# Substitutions in a minibinder against a DUF3139 protein

The target is a DUF3139 domain-containing protein from Flavobacterium.

Target sequence: MKKYTLLTLLLVVTCISVLYWQYDYTPFYPVKHVGEEYVVDNIEKQSHPFNENLIKVLDYYNVDFKVCNGVVHVKNQLYANKALMYNYTRKAKDEMWFNDHHFAYYKQN

Starting binder sequence: SAEYLARRLRQNIDALAAFIAEHGASEETQAQLAELQQQMDELEANGDYERIPELEMRLDLIGFEAEPEQERRANQ

Structure prediction before any mutation:
Amino acid sequence: MKKYTLLTLLLVVTCISVLYWQYDYTPFYPVKHVGEEYVVDNIEKQSHPFNENLIKVLDYYNVDFKVCNGVVHVKNQLYANKALMYNYTRKAKDEMWFNDHHFAYYKQN
Amino acid sequence: SAEYLARRLRQNIDALAAFIAEHGASEETQAQLAELQQQMDELEANGDYERIPELEMRLDLIGFEAEPEQERRANQ
């Protein structure tokens, strides 16, 4: 049995799978900081005002994103950084940030 | 304007540095602040205002790590 051939094939498949995951997009669910942990809000769908505000935030910070069916999507590799996702979420809800950067703010509940 | 944002960014960096000097921070946080201060010095010297968003986010991440838990909850 050619063990080195099987090991090489496994490494190639693993590398390809990681690359595909890194460049695949995921919906941007809001991220909260509760106690000492970051919590993803998977149950609450993003509102239209939140997504409109988030687009402006991500565009200002030169983030690669796309919009599908009115919902912002970012790369899986980026979304894994929950501290960063929390900061984008907070800014999308922060009217002062929009005033400081001269963007229109869409009021949220 | 870019000049306004750069001035505000410097002021905010200086405020975080003063906060950290008064309350302390981990060695990692202090190193991150020192690197940010250097990058801000380079931005001001070179006029690389396109880097303002990058440095703003870096400052926010450092500041969040340095904030007391009570103040962090109040900002949510």
């Amino acid at each position: 049995m050619k063990k080195y051939t099987l090991l090489t094939l496994l490494l190639v498949v693993t590398c390809i799978s990681v690359l595909y995951w890194q460049y695949d997009y995921t919906p941007f669910y809001p991220v909260k900081h509760v106690g000492e942990e970051y919590v993803v809000d998977n149950i609450e769908k993003q509102s239209h005002p939140f997504n409109e505000n988030l687009i402006k935030v991500l565009d200002y910070y030169n983030v690669d994103f796309k919009v599908c069916n009115g919902v912002v999507h970012v790369k899986n590799q980026l979304y894994a950084n929950k501290a960063l996702m929390y900061n984008y979420t907070r800014k999308a809800k922060d009217e002062m940030w929009f005033n400081d950067h001269h963007f229109a703010y869409y009021k949220q509940n | 304007s870019a000049e306004y944002l750069a001035r505000r960014l410097r002021q905010n960096i200086d405020a975080l540095a003063a906060f950290i000097a008064e309350h302390g921070a981990s060695e990692e946080t202090q190193a991150q602040l020192a690197e940010l201060q250097q990058q801000m010095d380079e931005l001001e010297a070179n006029g690389d205002y396109e880097r303002i968003p990058e440095l703003e986010m870096r400052l926010d991440l450092i500041g969040f790590e340095a904030e007391p838990e009570q103040e962090r909850r109040a900002n949510q």

Every structure and binding outcome here is computed, and none has been measured.

## Round 1: Met57Trp

Judged against the starting design, Met57Trp is predicted to diminish binding. Met57, on the binder's third helix, nestles among target Tyr61, Leu84, Asn87, Tyr88 and Lys91. With tryptophan, the binder cannot be placed reliably. A rigid double ring is probably too bulky for a site that a flexible chain can fill. The starting design remains the current lead.

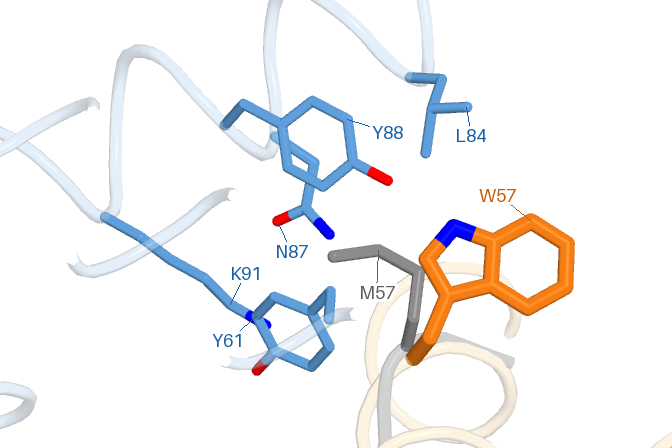
Met57Trp beside target Tyr61, Leu84, Asn87, Tyr88 and Lys91, with the old side chain gray, the new one orange and target residues blue. Throughout, dashed lines are the polar contacts of just the one model drawn; the text follows the consensus of the predictions, so the two can differ.

## Round 2: Glu56Gln

After Glu56Gln, the binder is expected to bind much more loosely. Glu56, also on helix 3, hydrogen-bonds to target Tyr60, Tyr61 and His101 and rests against Tyr60. Glutamine is nearly the same size, yet yields no trustworthy complex. This suggests that the site depends on the charged carboxylate, whose oxygens both accept hydrogen bonds. Glutamate stays.

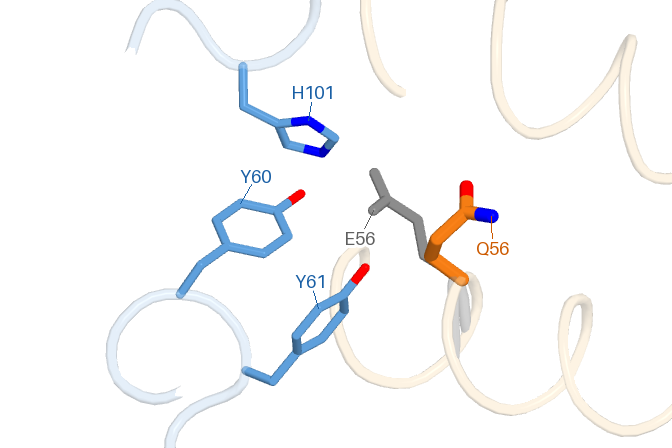
Glu56Gln laid onto the earlier design's pose, with target Tyr60, Tyr61 and His101.

## Round 3: Pro53Leu

Pro53Leu is predicted to be highly detrimental relative to the current lead. Pro53 in helix 3 lies against target Tyr60 and Tyr61, whose aromatic rings are good partners for a proline ring. The leucine variant has no dependable binding position, so hydrophobicity alone seems insufficient and the compact shape may matter. Proline is retained.

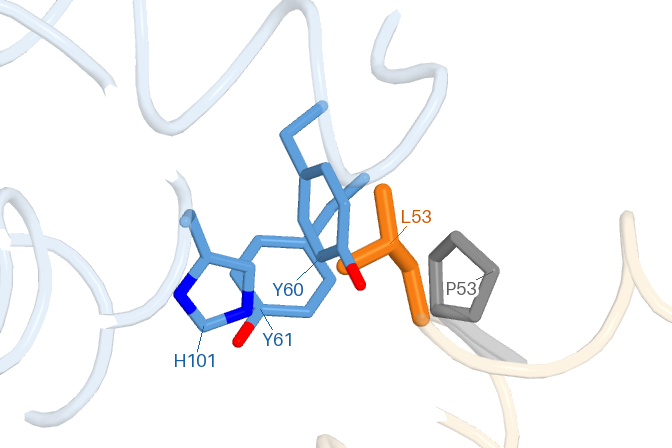
Pro53Leu laid onto the earlier design's pose, near target Tyr60, Tyr61 and His101.

## Round 4: Asp60Arg

For Asp60Arg, the computed call is much worse. Binder Asp60, on helix 3, forms a salt bridge with target Lys91. Arginine puts a longer, positive side chain opposite that lysine, plausibly turning attraction into repulsion, and the arrangement of the complex becomes uncertain. The substitution is dropped.

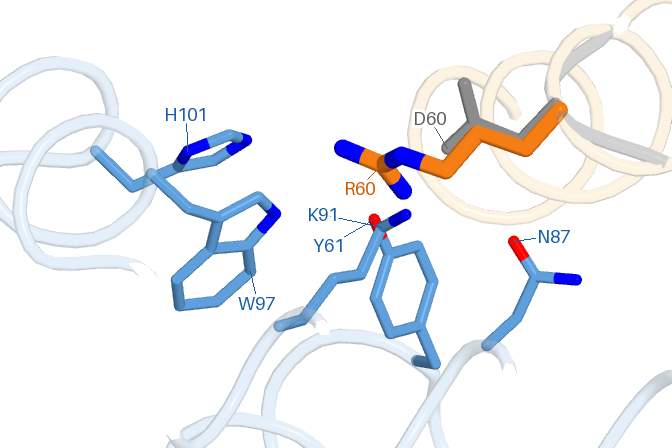
Asp60Arg laid onto the earlier design's pose, with target Tyr61, Asn87, Lys91, Trp97 and His101.

## Round 5: Gln76Asn

The predicted effect of Gln76Asn is that binding gets neither stronger nor weaker. At the binder's C-terminal tip, Gln76 touches target His33 and hydrogen-bonds to its backbone. The shorter asparagine bonds to target Tyr86 instead. One polar contact appears to compensate for another, and the current lead keeps Gln76.

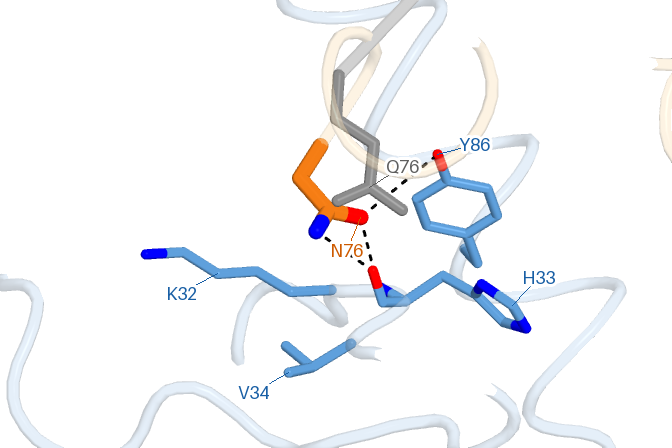
Gln76Asn with target Lys32, His33, Val34 and Tyr86.

## Round 6: Glu71Tyr

Glu71Tyr, late in the binder's third helix, favors binding in the prediction. Neither glutamate nor tyrosine makes a persistent contact with the target at this stage, so the contacts do not explain the gain. The Tyr71 variant becomes the current lead.

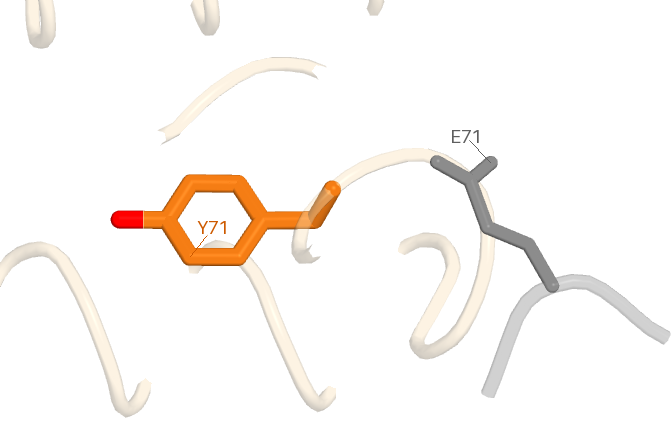
Glu71Tyr with the old binder laid onto the new pose and no target residue close enough to draw.

## Round 7: Ile52Thr

Judged against the current lead, Ile52Thr confers essentially no change in predicted binding. Isoleucine and threonine at this helix 3 position both just graze target Tyr60. Elsewhere, binder Leu5 gains contact with Tyr60, while binder Phe64 loses target Tyr38. A smaller, more polar side chain seems tolerable at this edge, but Ile52 stays.

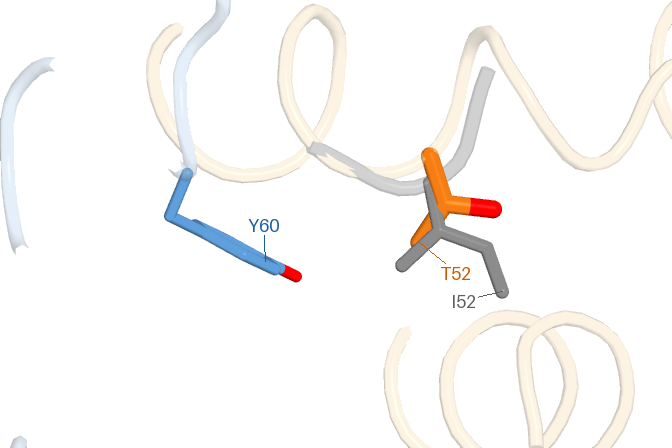
Ile52Thr beside target Tyr60.

## Round 8: Glu56Ile

After Glu56Ile, the modelled binder holds the target far more loosely, and its position is unresolved. Isoleucine cannot make the hydrogen bonds that glutamate forms with target Tyr60, Tyr61 and His101. Together with the glutamine result, this points to a need for the carboxylate, even among aromatic neighbors. The current lead is unchanged.

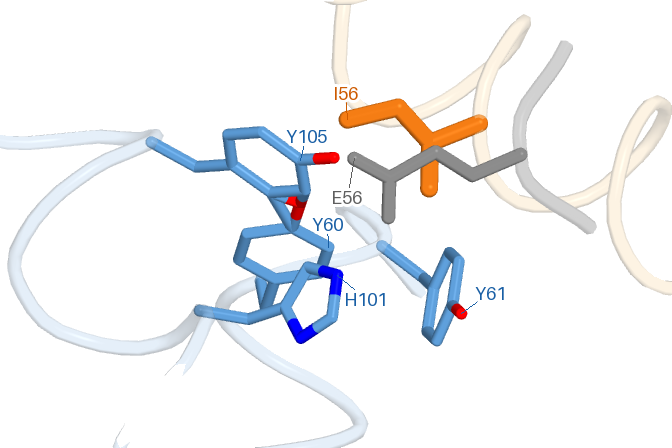
Glu56Ile with target Tyr60, Tyr61, His101 and Tyr105.

## Round 9: Pro53Gly

Relative to the current lead, Pro53Gly is expected to be very harmful to binding. Glycine removes the ring that meets target Tyr60 and Tyr61 and makes the backbone more flexible. No convincing complex emerges. Since both a larger and a smaller residue fare badly, proline's particular shape or rigidity probably matters, and it is kept.

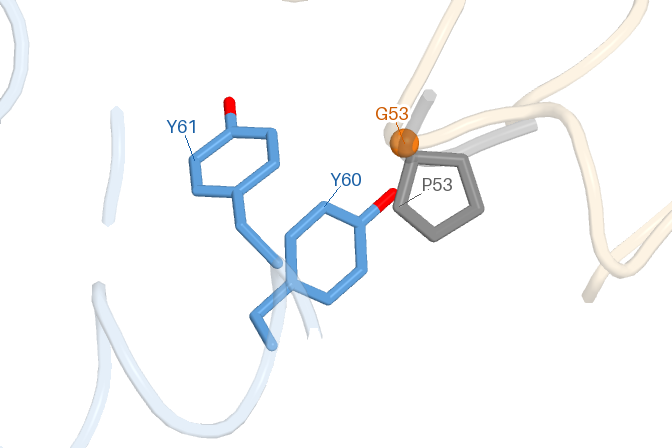
Pro53Gly beside target Tyr60 and Tyr61.

## Round 10: Ile52Trp

The predicted verdict on Ile52Trp is far worse. Ile52 only brushes target Tyr60, yet tryptophan leaves the binder without a reliable placement. Given that threonine is tolerated, the likely problem is bulk, which could crowd the target or the binder's own helices. A position can contribute little and still have a size limit. Tryptophan is rejected.

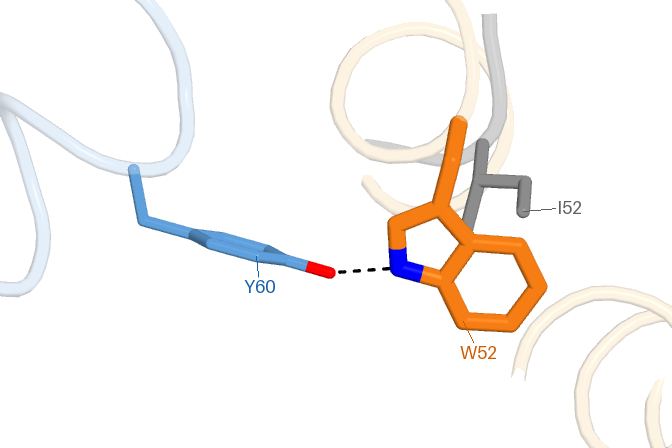
Ile52Trp next to target Tyr60.

## Round 11: Pro53Met + Leu61Val

The computed effect of Pro53Met + Leu61Val is much weaker binding. In the starting complex, Pro53 meets target Tyr60 and Tyr61, and binder Leu61, farther along helix 3, meets target Leu84. The variant's docking is uncertain. Losing proline fits the earlier results, but the shorter valine could also contribute, and the effects cannot be separated. Neither is kept.

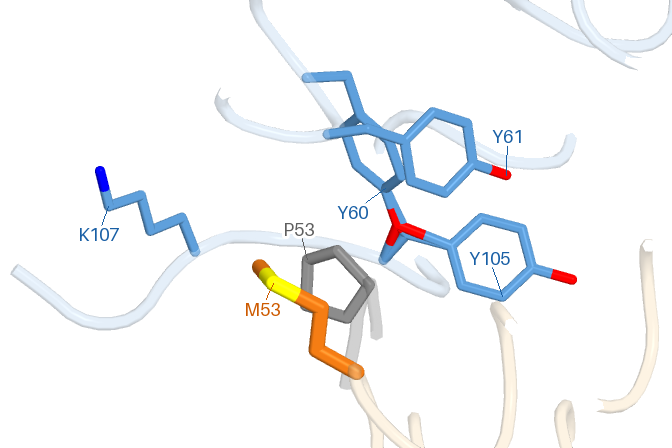
Pro53Met with target Tyr60, Tyr61, Tyr105 and Lys107.

## Round 12: Arg8Gln

Arg8Gln, on the binder's first helix, has a roughly neutral influence on predicted binding. Arg8 lies against target Asp100 and forms a salt bridge with it, whereas glutamine makes no lasting target contact. That bridge thus appears dispensable, perhaps because water competes well for these charges. The current lead retains Arg8.

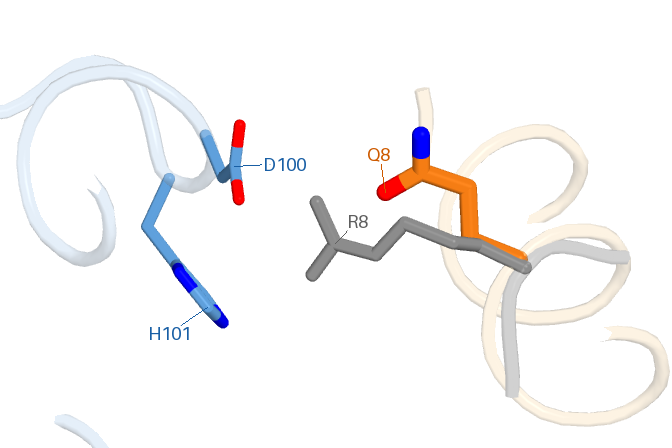
Arg8Gln with target Asp100 and His101.

## Round 13: Met57Arg

Compared with the current lead, Met57Arg confers diminished binding in the model. Arginine still touches target Tyr61 and Leu84, but gives up methionine's contacts with Asn87, Tyr88 and Lys91. Like tryptophan, it may be too large, and its positive charge may sit poorly near Lys91. Methionine stays.

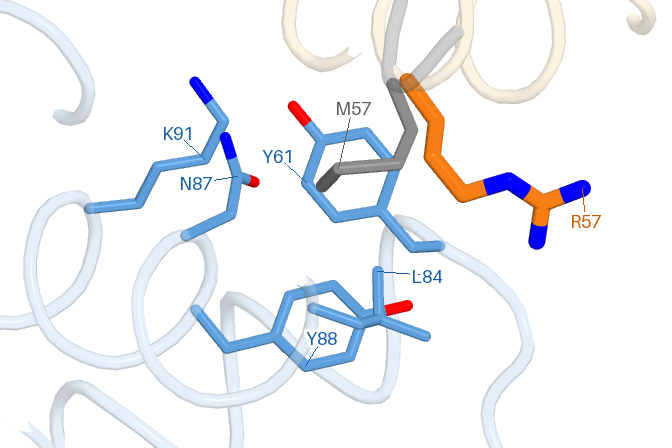
Met57Arg among target Tyr61, Leu84, Asn87, Tyr88 and Lys91.

## Round 14: Pro68Leu

After Pro68Leu, the binder is predicted to bind much tighter. Pro68, within helix 3, has no regular target partner, while leucine reaches target His33. Binder Arg72 also gains a salt bridge with target Glu36, although Met57 loses contact with target Lys91.

Proline inside a helix interrupts backbone hydrogen bonding, so its removal may steady this segment and help present Arg72. The design with Tyr71 and Leu68 becomes the current lead.

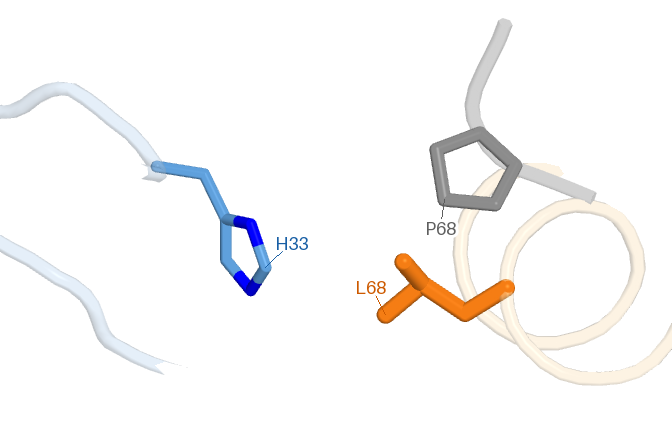
Pro68Leu near target His33, with the old binder laid onto the new pose.

## Round 15: Tyr4Phe + Asp60Gln

Tyr4Phe + Asp60Gln is predicted to be strongly detrimental against the current lead, and gives no well-defined complex. Phenylalanine removes the hydroxyl from Tyr4, a helix 1 residue that skims target Asp100. Glutamine removes the charge that pairs binder Asp60 with target Lys91. The latter is a plausible cause given Asp60Arg, but this pair does not isolate it. Both are discarded.

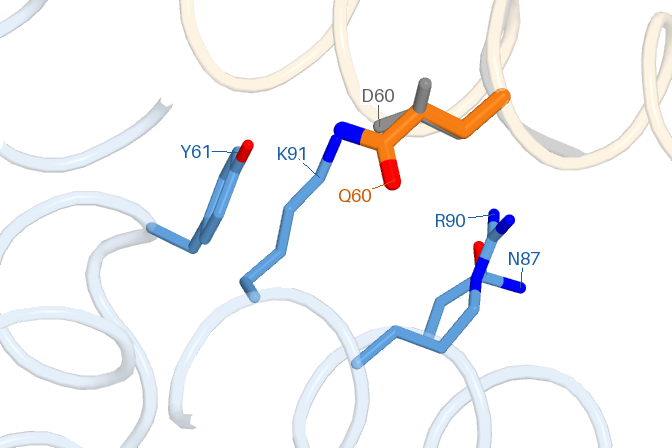
Asp60Gln laid onto the earlier design's pose, with target Tyr61, Asn87, Arg90 and Lys91.

## Round 16: Asp41Glu

For Asp41Glu, the computed call is no real difference. This helix 2 position has no sustained target contact with either acid, and the charge is conserved. Binder Leu61 regains its contact with target Leu84, without evident benefit. Asp41 remains.

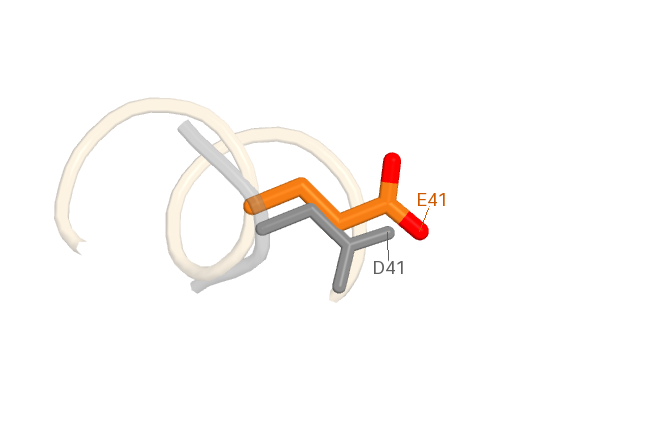
Asp41Glu, with no target residue near enough to draw.

## Round 17: Glu56Arg

The expected effect of Glu56Arg is that binding gets far weaker. Arginine is a large, positive hydrogen-bond donor, an unlikely stand-in for the acceptor that engages target Tyr60, Tyr61 and His101. The binder again cannot be positioned with confidence. Amide, hydrophobic and basic replacements all fare badly here, and Glu56 stays.

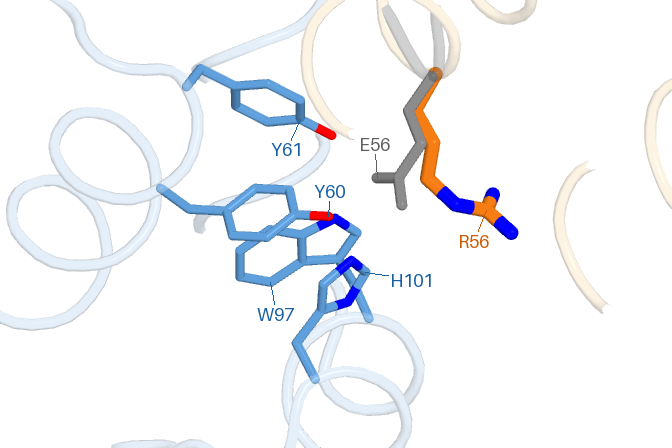
Glu56Arg laid onto the earlier design's pose, with target Tyr60, Tyr61, Trp97 and His101.

## Round 18: Met57Gln + Phe64Leu

Met57Gln + Phe64Leu, both in helix 3, favors modelled binding. Gln57 keeps methionine's contacts with target Tyr61, Leu84 and Tyr88, loses Asn87, and adds a hydrogen bond to Tyr88. Leu64 keeps target Tyr86 and exchanges phenylalanine's His33 and Tyr38 contacts for Arg90.

Elsewhere, binder Tyr4 now rests against and hydrogen-bonds to target Asp100, binder Asp60 bonds to target Asn87, and Leu68 leaves target His33. Glutamine is uncharged and close to methionine in size, which may explain why it fits where tryptophan and arginine do not. Neither substitution can be credited alone, and both enter the current lead.

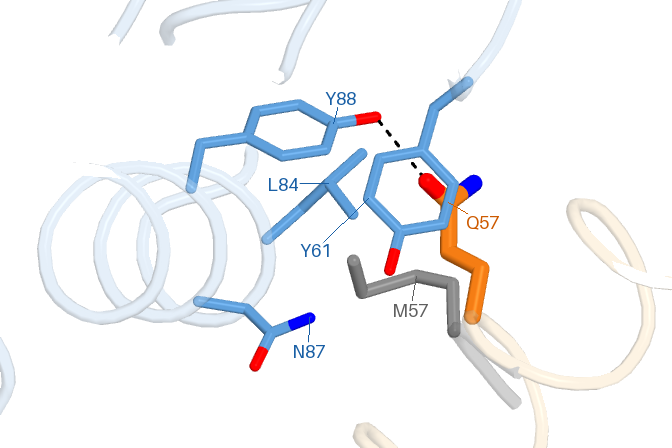
Met57Gln with target Tyr61, Leu84, Asn87 and Tyr88.

## Round 19: Leu5Glu + Asp60Met

Judged against the current lead, Leu5Glu + Asp60Met greatly diminishes predicted binding, leaving the complex poorly determined. Leu5 on helix 1 touches target His101, and glutamate would bring a negative charge near target Asp100. Methionine cannot reproduce Asp60's hydrogen bond to target Asn87 or its salt bridge with Lys91. Either change could be responsible, and neither is carried forward.

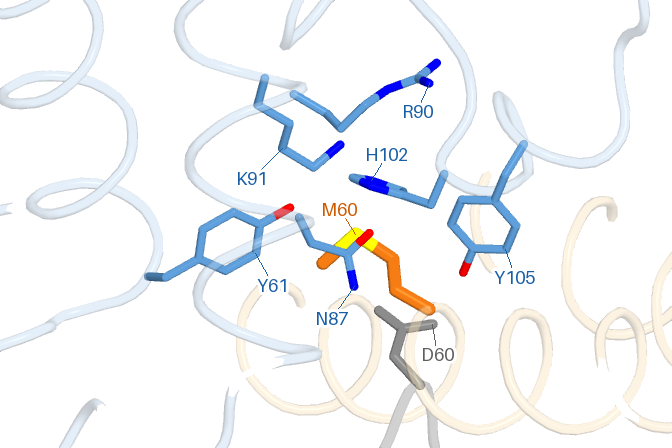
Asp60Met with target Tyr61, Asn87, Arg90, Lys91, His102 and Tyr105.

## The final design

The best design overall comes from round 18 and carries Met57Gln + Phe64Leu + Pro68Leu + Glu71Tyr. It is predicted to bind far better than the starting design, with a confidently modelled interface.

Final binder sequence: SAEYLARRLRQNIDALAAFIAEHGASEETQAQLAELQQQMDELEANGDYERIPELEQRLDLIGLEAELEQYRRANQ

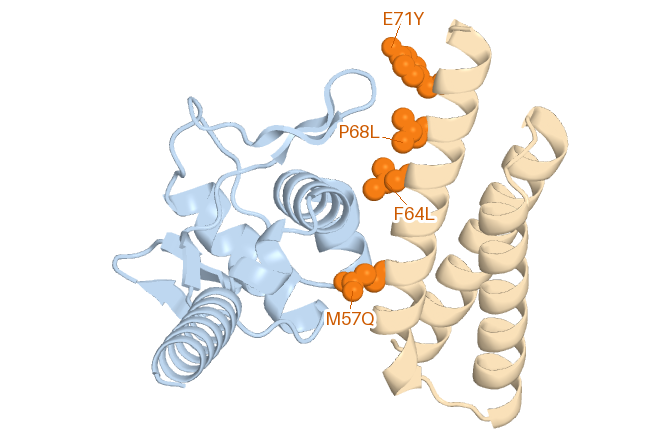
The whole final complex, with the target pale blue, the binder pale orange and side chains that differ from the start shown as orange spheres.

## What this target wants from a binder

The predictions favor an interface carried mainly by helix 3. They call for a compact proline at binder position 53 against target Tyr60 and Tyr61, and a glutamate at 56 bonding to those tyrosines and His101. They also favor aspartate at 60, facing target Asn87 and Lys91. Every variant lacking it is much worse, though only arginine is tested alone.

At binder position 57, a medium-sized, flexible, uncharged side chain appears to suit target Tyr61, Leu84 and Tyr88. Hydrophobic residues follow, with Leu61 against target Ala83 and Leu84, and Leu64 against Tyr86 and Arg90. The advantage of Gln57 and Leu64 is seen only as a pair.

Farther along, the predictions favor leucine over proline at 68 and tyrosine over glutamate at 71. In the final model, binder Leu68, Tyr71 and Arg72 gather around target Glu36, with Tyr71 also touching Gly35 and Arg72 supplying a salt bridge. From helix 1, Tyr4 and Arg8 engage target Asp100 and Leu5 meets His101, although the Arg8 bridge appears optional. Binder positions 41 and 76 tolerate the conservative changes tried.

The predictions argue against replacing Pro53, removing the acid at 56 or 60, placing arginine at 56, 57 or 60, and putting tryptophan at 52 or 57.